# A minibinder against an Eggerthellaceae transglutaminase-like enzyme

The starting design, an 87-residue minibinder, lays two helices against a helix and a proline-rich loop of its target, a transglutaminase-like enzyme from Eggerthellaceae.

Target: MDIDFAKKKERRVFNNVKLLIRTYGPENARRIRLRVLEFNTARFLADIPETPPPRRHKLTNRKEEYAVDVKHPFRLVFTPDPASPKSADGAYDISEVTGIIILRVEDYHGN

Starting design: MSKKDLKYIKFSKKEEAKYNKLIERALKIMKKELKKSPNGEYSEMFELALEYLYELVKYNYPHLTKEDIAEVAKKGKGLKALEKKKQ

Predicted structure:
Amino acid sequence: MDIDFAKKKERRVFNNVKLLIRTYGPENARRIRLRVLEFNTARFLADIPETPPPRRHKLTNRKEEYAVDVKHPFRLVFTPDPASPKSADGAYDISEVTGIIILRVEDYHGN
Amino acid sequence: MSKKDLKYIKFSKKEEAKYNKLIERALKIMKKELKKSPNGEYSEMFELALEYLYELVKYNYPHLTKEDIAEVAKKGKGLKALEKKKQ
């Protein structure tokens, strides 16, 4: 899939392993790199498993935000590319989503 | 773990197909990276794909080492060869 970033800072950090380690620590950095490889390998968002290791899931109370696991209690949050096909109800059809926007890394408490 | 298939976590057929596709693509990445490095050194991308594949399979194949997975990729083998390397 195509990968974009909501913030220039996150794009810079994700593209530099030393910055990624400094920002999130070595274990989170390793898991983030594995999730990014998985996004690059998958054709559609629906191809990312809902079971471990990624455990892809839609966030409650946040419109069209999805997460995958990194080092517990942290998760990598992203949204479908806004240009992606939508169904008649305005929701994204994740079986047709070929691009995502990485939003942030957060803990499960939203911090 | 006596069970040796990807169904240990009780995946649906659709979920299992996702893992199989990702495994095959990771093995292809490793194979392509080996061709770029004829001296036998593992590229950074090869090592990342190896780590990824190890994370994918460790729950169903806890006896497989990274060396076992790398050997399968060097021989140009696929998912069946990973399944046969049980202990």

On binder helix 1, E15, K18, Y19, L22 and R25 follow the target from T41 to P52. On helix 2, L48 and Y52 cover target L37, while glutamates pair with target R30 and R33.

All structures and binding changes here are computed, and none is confirmed by measurement. Each variant mutates the parent, the best binder so far, and is compared with it.

## Helix 1 and the supporting fold

Is Y19->R with K85->L bad news for predicted binding?

Result: No, it's good news, and both are kept. R19 gives up tyrosine's packing on target P49 and P52 but still hydrogen-bonds to T51 and the P52 backbone. Position 85 makes no lasting contact, and the gain has no evident source.

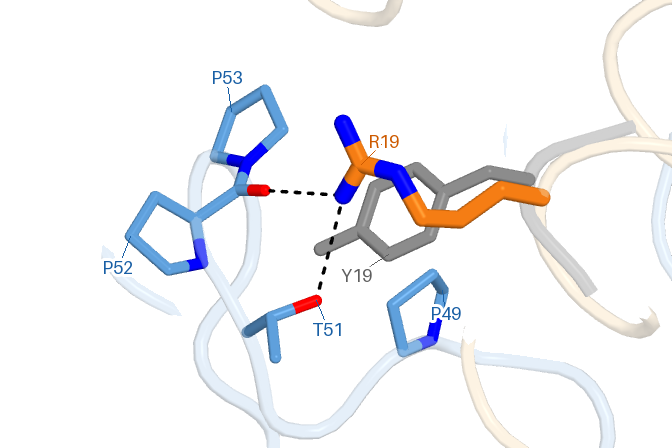
Y19->R beside target P49, T51 and P52, with the old side chain gray, the new orange and target residues blue. In every panel, a dashed line is a polar contact in that particular model; the discussion ignores those that don't recur across predictions.

Would a variant with E15->F, R19->Q, L22->I and I29->M lose grip?

Result: Yes, its predicted grip loosens greatly. It cannot be placed reliably. Disturbing R19's hydrogen bonds or L22's fit against target T41, A42 and P49 may contribute.

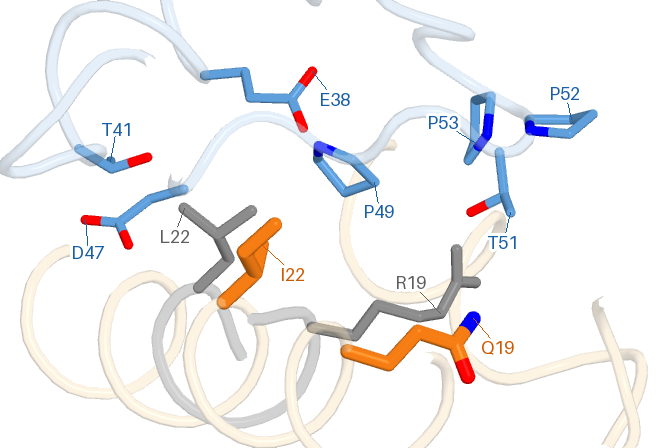
L22->I and R19->Q near target T41, P49 and T51.

Do R25->K and V57->L tend to improve or spoil binding?

Result: They are predicted to improve it, and join the parent. Like arginine, K25 rests on target T41 and bonds to its backbone; L57 has no steady contact. Binder E15 and K18 gain packing on target E50 and P49, which may help.

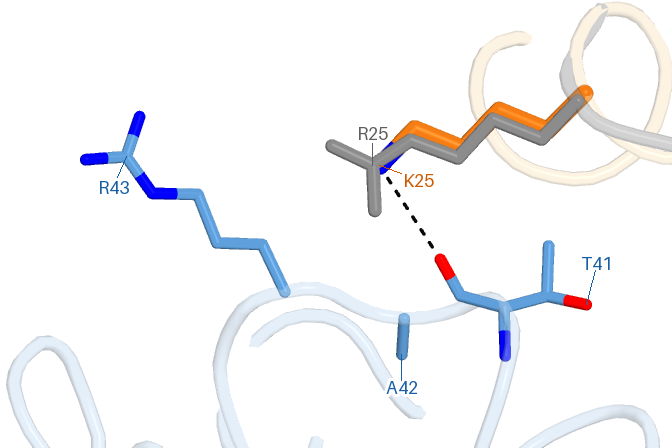
R25->K beside target T41, A42 and R43.

Better, worse or a tie for I23->M with A70->I?

Result: Better, by prediction, and both carry forward. Neither position engages the target before or after, so contacts offer no explanation.

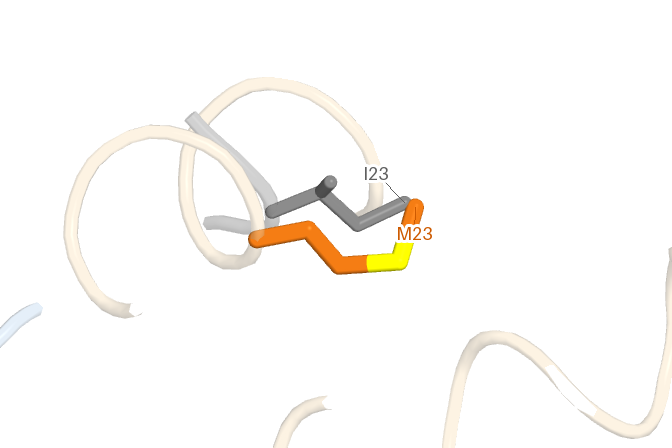
I23->M, with no target residue close enough to draw.

Is binding impaired by F11->Y, L22->Q, K25->R and E41->V?

Result: Yes, severely, in the prediction. L22's packing against target E38, T41, A42 and P49 gives way to glutamine's hydrogen bonds, and E15 loses its bonds to target T51. R25 gains a salt bridge to target D47, but these polar additions seem a poor trade for hydrophobic fit.

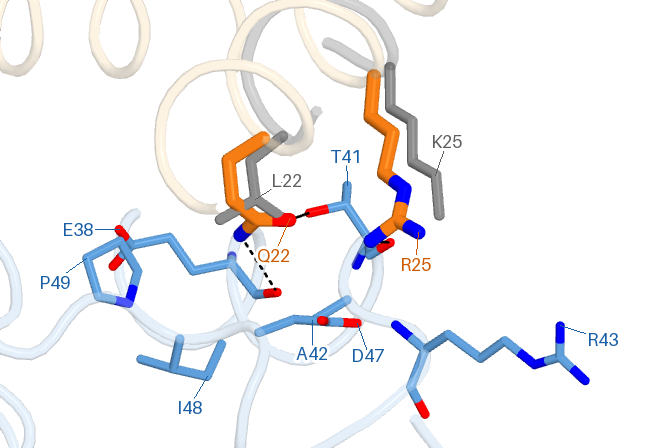
L22->Q and K25->R near target E38, T41 and D47.

Is E16->Q with K31->I bad news for predicted binding?

Result: No, neither good nor bad, so the parent stays. Neither position holds the target, though nearby contacts shift.

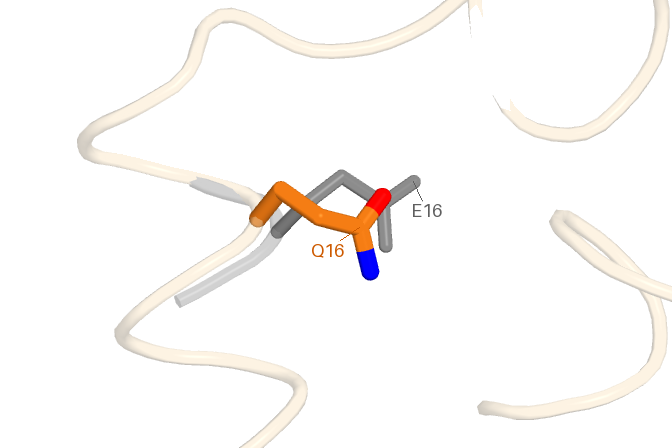
E16->Q, with no target residue in drawing range.

Would F11->Y with E15->A cost the binder its grip?

Result: Yes, the modelled grip loosens sharply. E15 hydrogen-bonds to target T51 and the backbone of E50 and T51, which alanine's methyl group cannot do. Y11 also loses phenylalanine's contact with T51, so both mutations may weaken the hold on this loop.

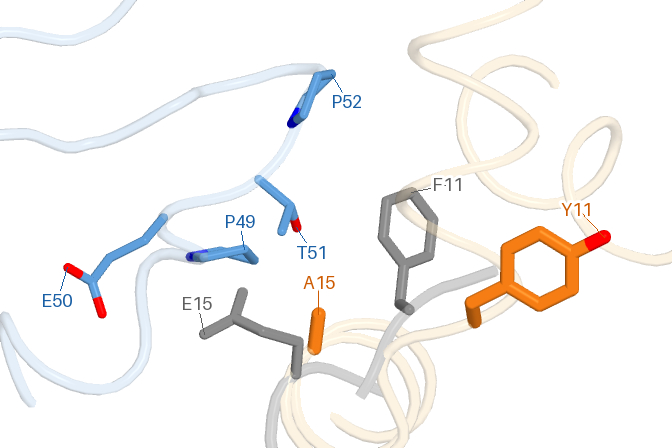
E15->A and F11->Y beside target E50 and T51.

## Helix 2 and the target's proline-rich loop

Do A49->L and Y52->M improve or spoil binding?

Result: Seemingly neither, as computed, and they are dropped. M52 keeps tyrosine's packing on target L37 and E38 without the hydrogen bond to E38. L49 now rests against L37, perhaps compensating.

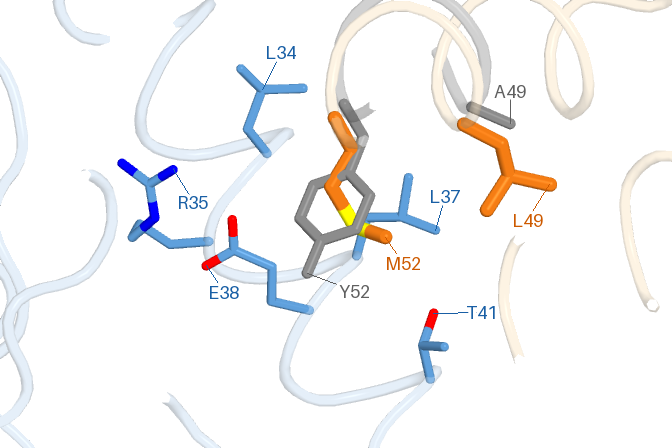
Y52->M and A49->L near target L37 and E38.

How would you tag K25->P with E51->L: better, worse or tie?

Result: Far worse, with no dependable binding mode predicted. Proline probably distorts helix 1 where lysine met target T41, and leucine cannot keep glutamate's salt bridge to target R30.

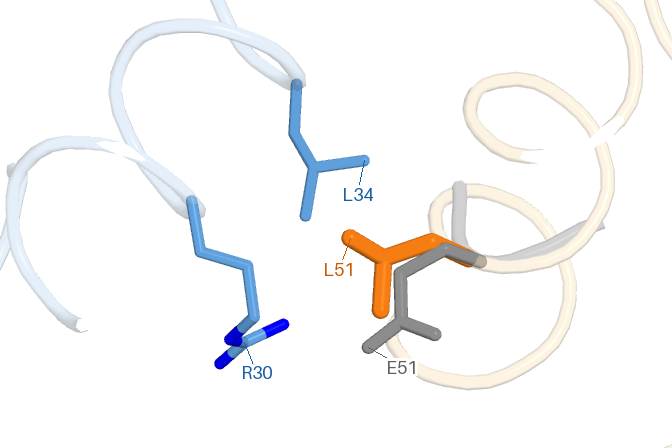
E51->L, overlaid on the parent's pose, near target R30 and L34.

Is binding impaired by F11->V, R19->A, E44->S and Y59->H?

Result: Yes, predicted binding is impaired. Each smaller side chain surrenders something: F11's packing on target T51, R19's bond to the P52 backbone, E44's salt bridge to R33, and Y59's packing on P52 and P53. Their shares cannot be separated.

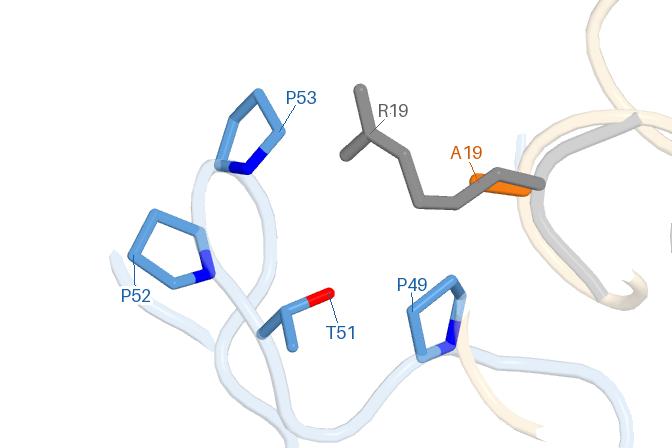
R19->A beside target P49, T51 and P52.

Is L48->V with L56->N bad news for predicted binding?

Result: Yes, it's bad news. L48 spans target R33, L34 and L37, whereas the shorter valine misses L34. N56 still meets target P53, though a polar amide probably suits that ring less well. Binder E15 also loses its bonds to T51.

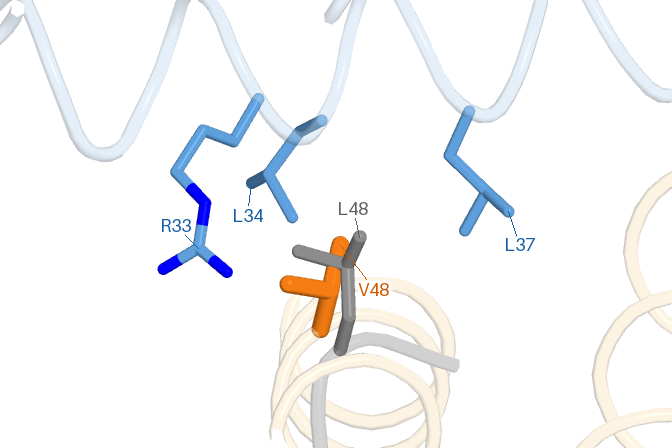
L48->V against target R33, L34 and L37.

Would a variant with F11->P and E51->A lose grip?

Result: Yes, its grip is expected to loosen. P11 only grazes target T51, where phenylalanine packed. Binder A51 loses the salt bridge to target R30 and most contact with L34. Either mutation could be responsible.

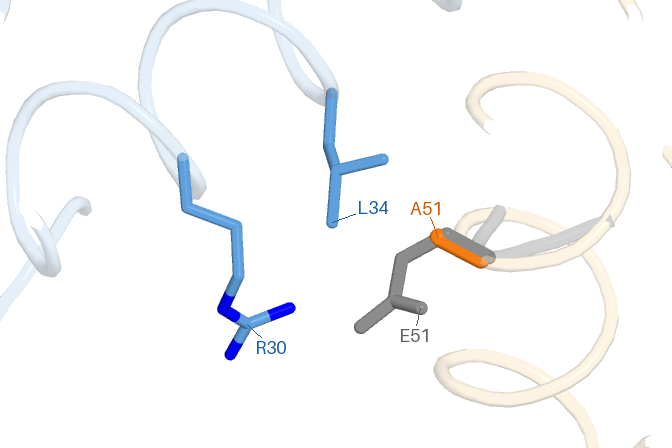
E51->A near target R30 and L34.

Do L22->H and A49->L tend to improve or spoil binding?

Result: They spoil predicted binding badly, leaving no trustworthy placement. A49->L was tolerated alongside Y52->M, so suspicion falls on histidine, whose polar ring may not fit leucine's place against target T41, A42 and P49.

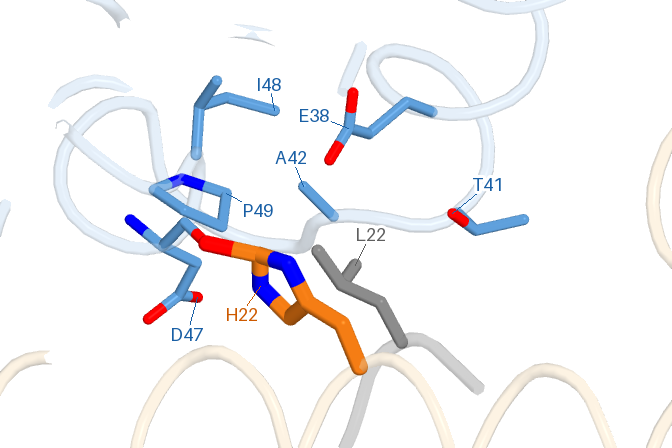
L22->H among target T41, A42 and P49.

Better, worse or a tie for F11->M with E15->L?

Result: Much worse, by prediction. Leucine is near glutamate's size but lacks its hydrogen bonds to the target loop, suggesting that bulk is not enough. M11 also leaves target T51, and K18 stops packing on target D47 and P49.

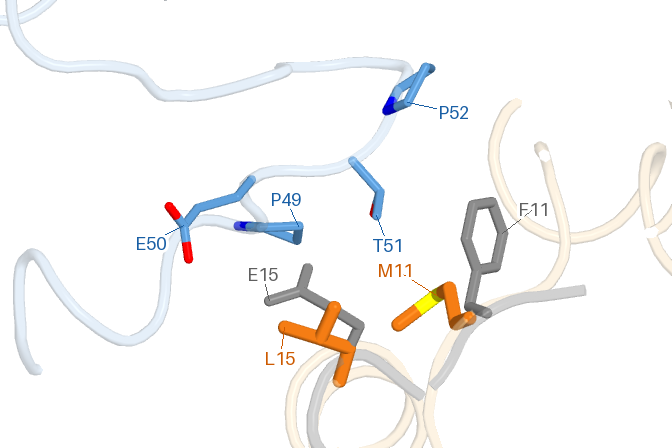
E15->L and F11->M beside target E50 and T51.

Is binding impaired by E15->K, E44->L, L48->F and L56->A?

Result: Yes, heavily, and the predicted placement is uncertain. Lysine might seem a natural partner for target E50, but it cannot accept hydrogen bonds as E15 does. The other mutations alter residues touching target R33, L37 and P53, so the cause stays open.

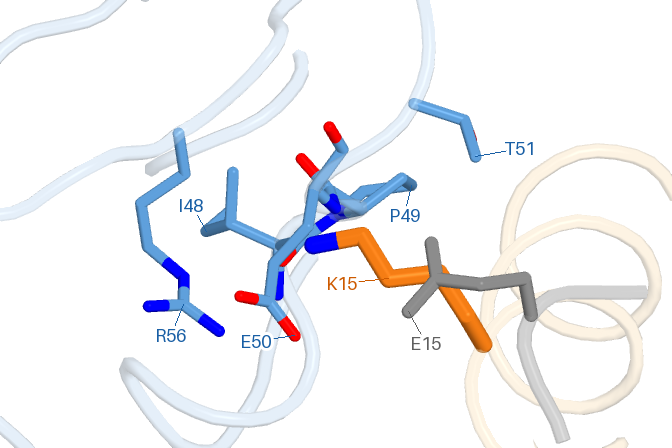
E15->K, overlaid on the parent's pose, near target E50, T51 and R56.

## Around target R33 and L37

Are F11->A, E44->I, L48->Q and E51->V bad news for predicted binding?

Result: Yes, very bad news, and no convincing complex emerges. Likely reasons are the removal of acidic partners for target R30 and R33, a polar group facing L37, and the loss of the ring on T51.

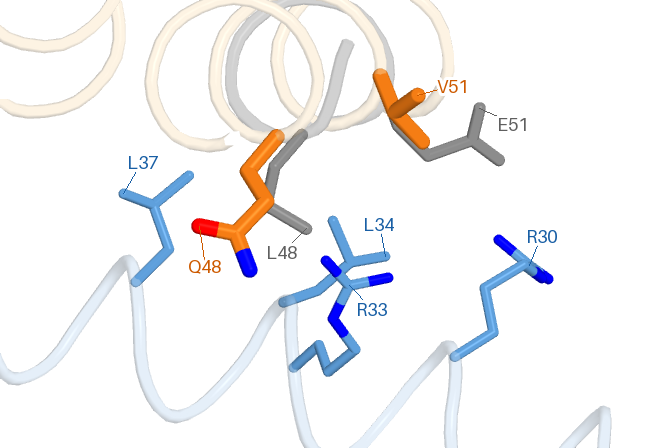
L48->Q and E51->V near target R30, R33 and L37.

Would M45->A with Y54->N loosen the grip?

Result: No, the computed grip stays about the same, and the parent remains. M45 only brushes target L37 and Y54 has no stable contact, so there is apparently little to lose.

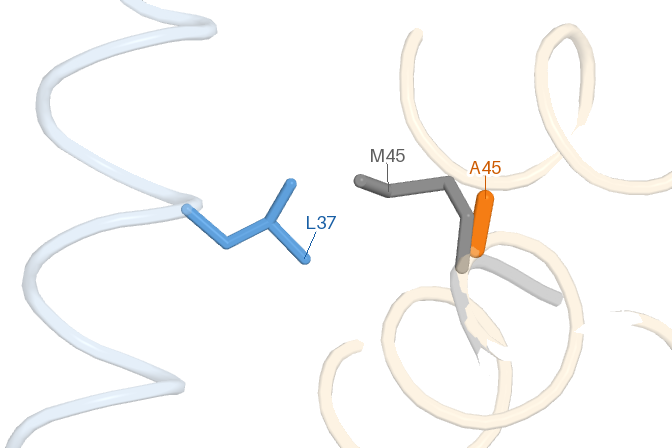
M45->A near target L37.

Do E16->Q, L34->V, E44->D and E83->L improve or spoil binding?

Result: They are predicted to improve it, and all are kept. The shorter D44 loses the salt bridge to target R33, and the other positions make no steady contact. R19 regains its hydrogen bond to target T51, but L22 and L56 shed some packing, so contacts do not clearly explain the gain.

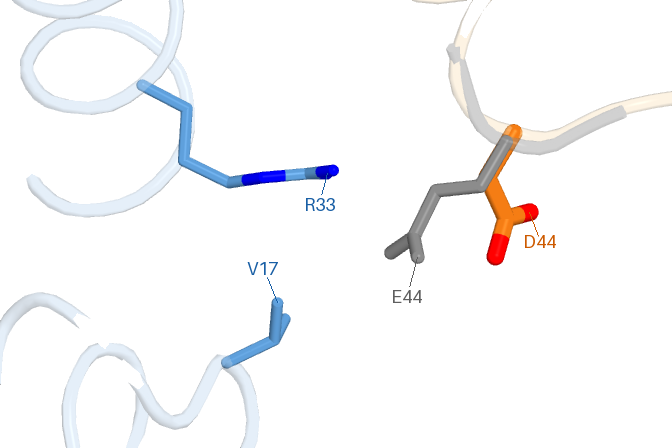
E44->D near target V17 and R33.

## The whole interface

The best design carries Y19->R, K85->L, R25->K, V57->L, I23->M, A70->I, E16->Q, L34->V, E44->D and E83->L. Its interface is modelled with confidence, and it is predicted to bind far better than the start.

Final design: MSKKDLKYIKFSKKEQAKRNKLMEKALKIMKKEVKKSPNGEYSDMFELALEYLYELLKYNYPHLTKEDIIEVAKKGKGLKALLKLKQ

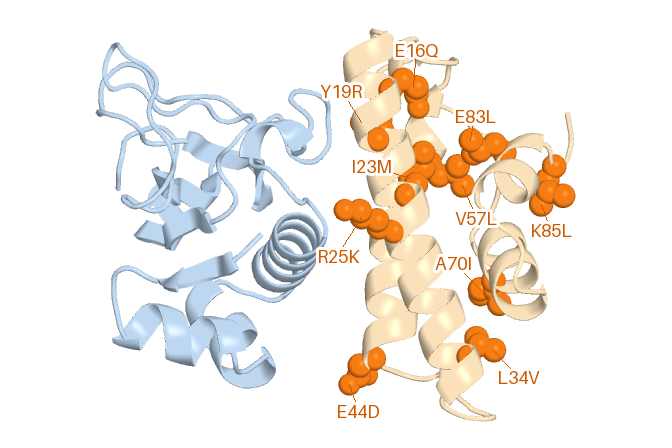
The final complex, with the target pale blue, the binder pale orange and mutated side chains as orange spheres.

What does this target want? Mutations always came in groups, so preferences at single positions are inferences. Every gain includes changes away from the interface, hinting that the supporting fold matters.

Along the target loop, the predictions favor hydrogen bonding from binder E15 and R19, with F11 against target T51 and Y59 against P52 and P53. They favor hydrophobic L22 against target T41, A42 and P49, flanked by K18 and K25, long basic residues that reach the target backbone.

On the target helix, they favor leucine at binder position 48 and a large side chain at 52, both covering target L37. The salt bridge from position 44 appears dispensable. Binder E51 is safer kept, since every variant replacing it fares worse, although it is not among the final contacts, where E55 pairs with target R35.

The predictions argue against replacing E15 or F11, putting polar residues at 22, shortening the leucines at 48 and 56, or placing proline within helix 1.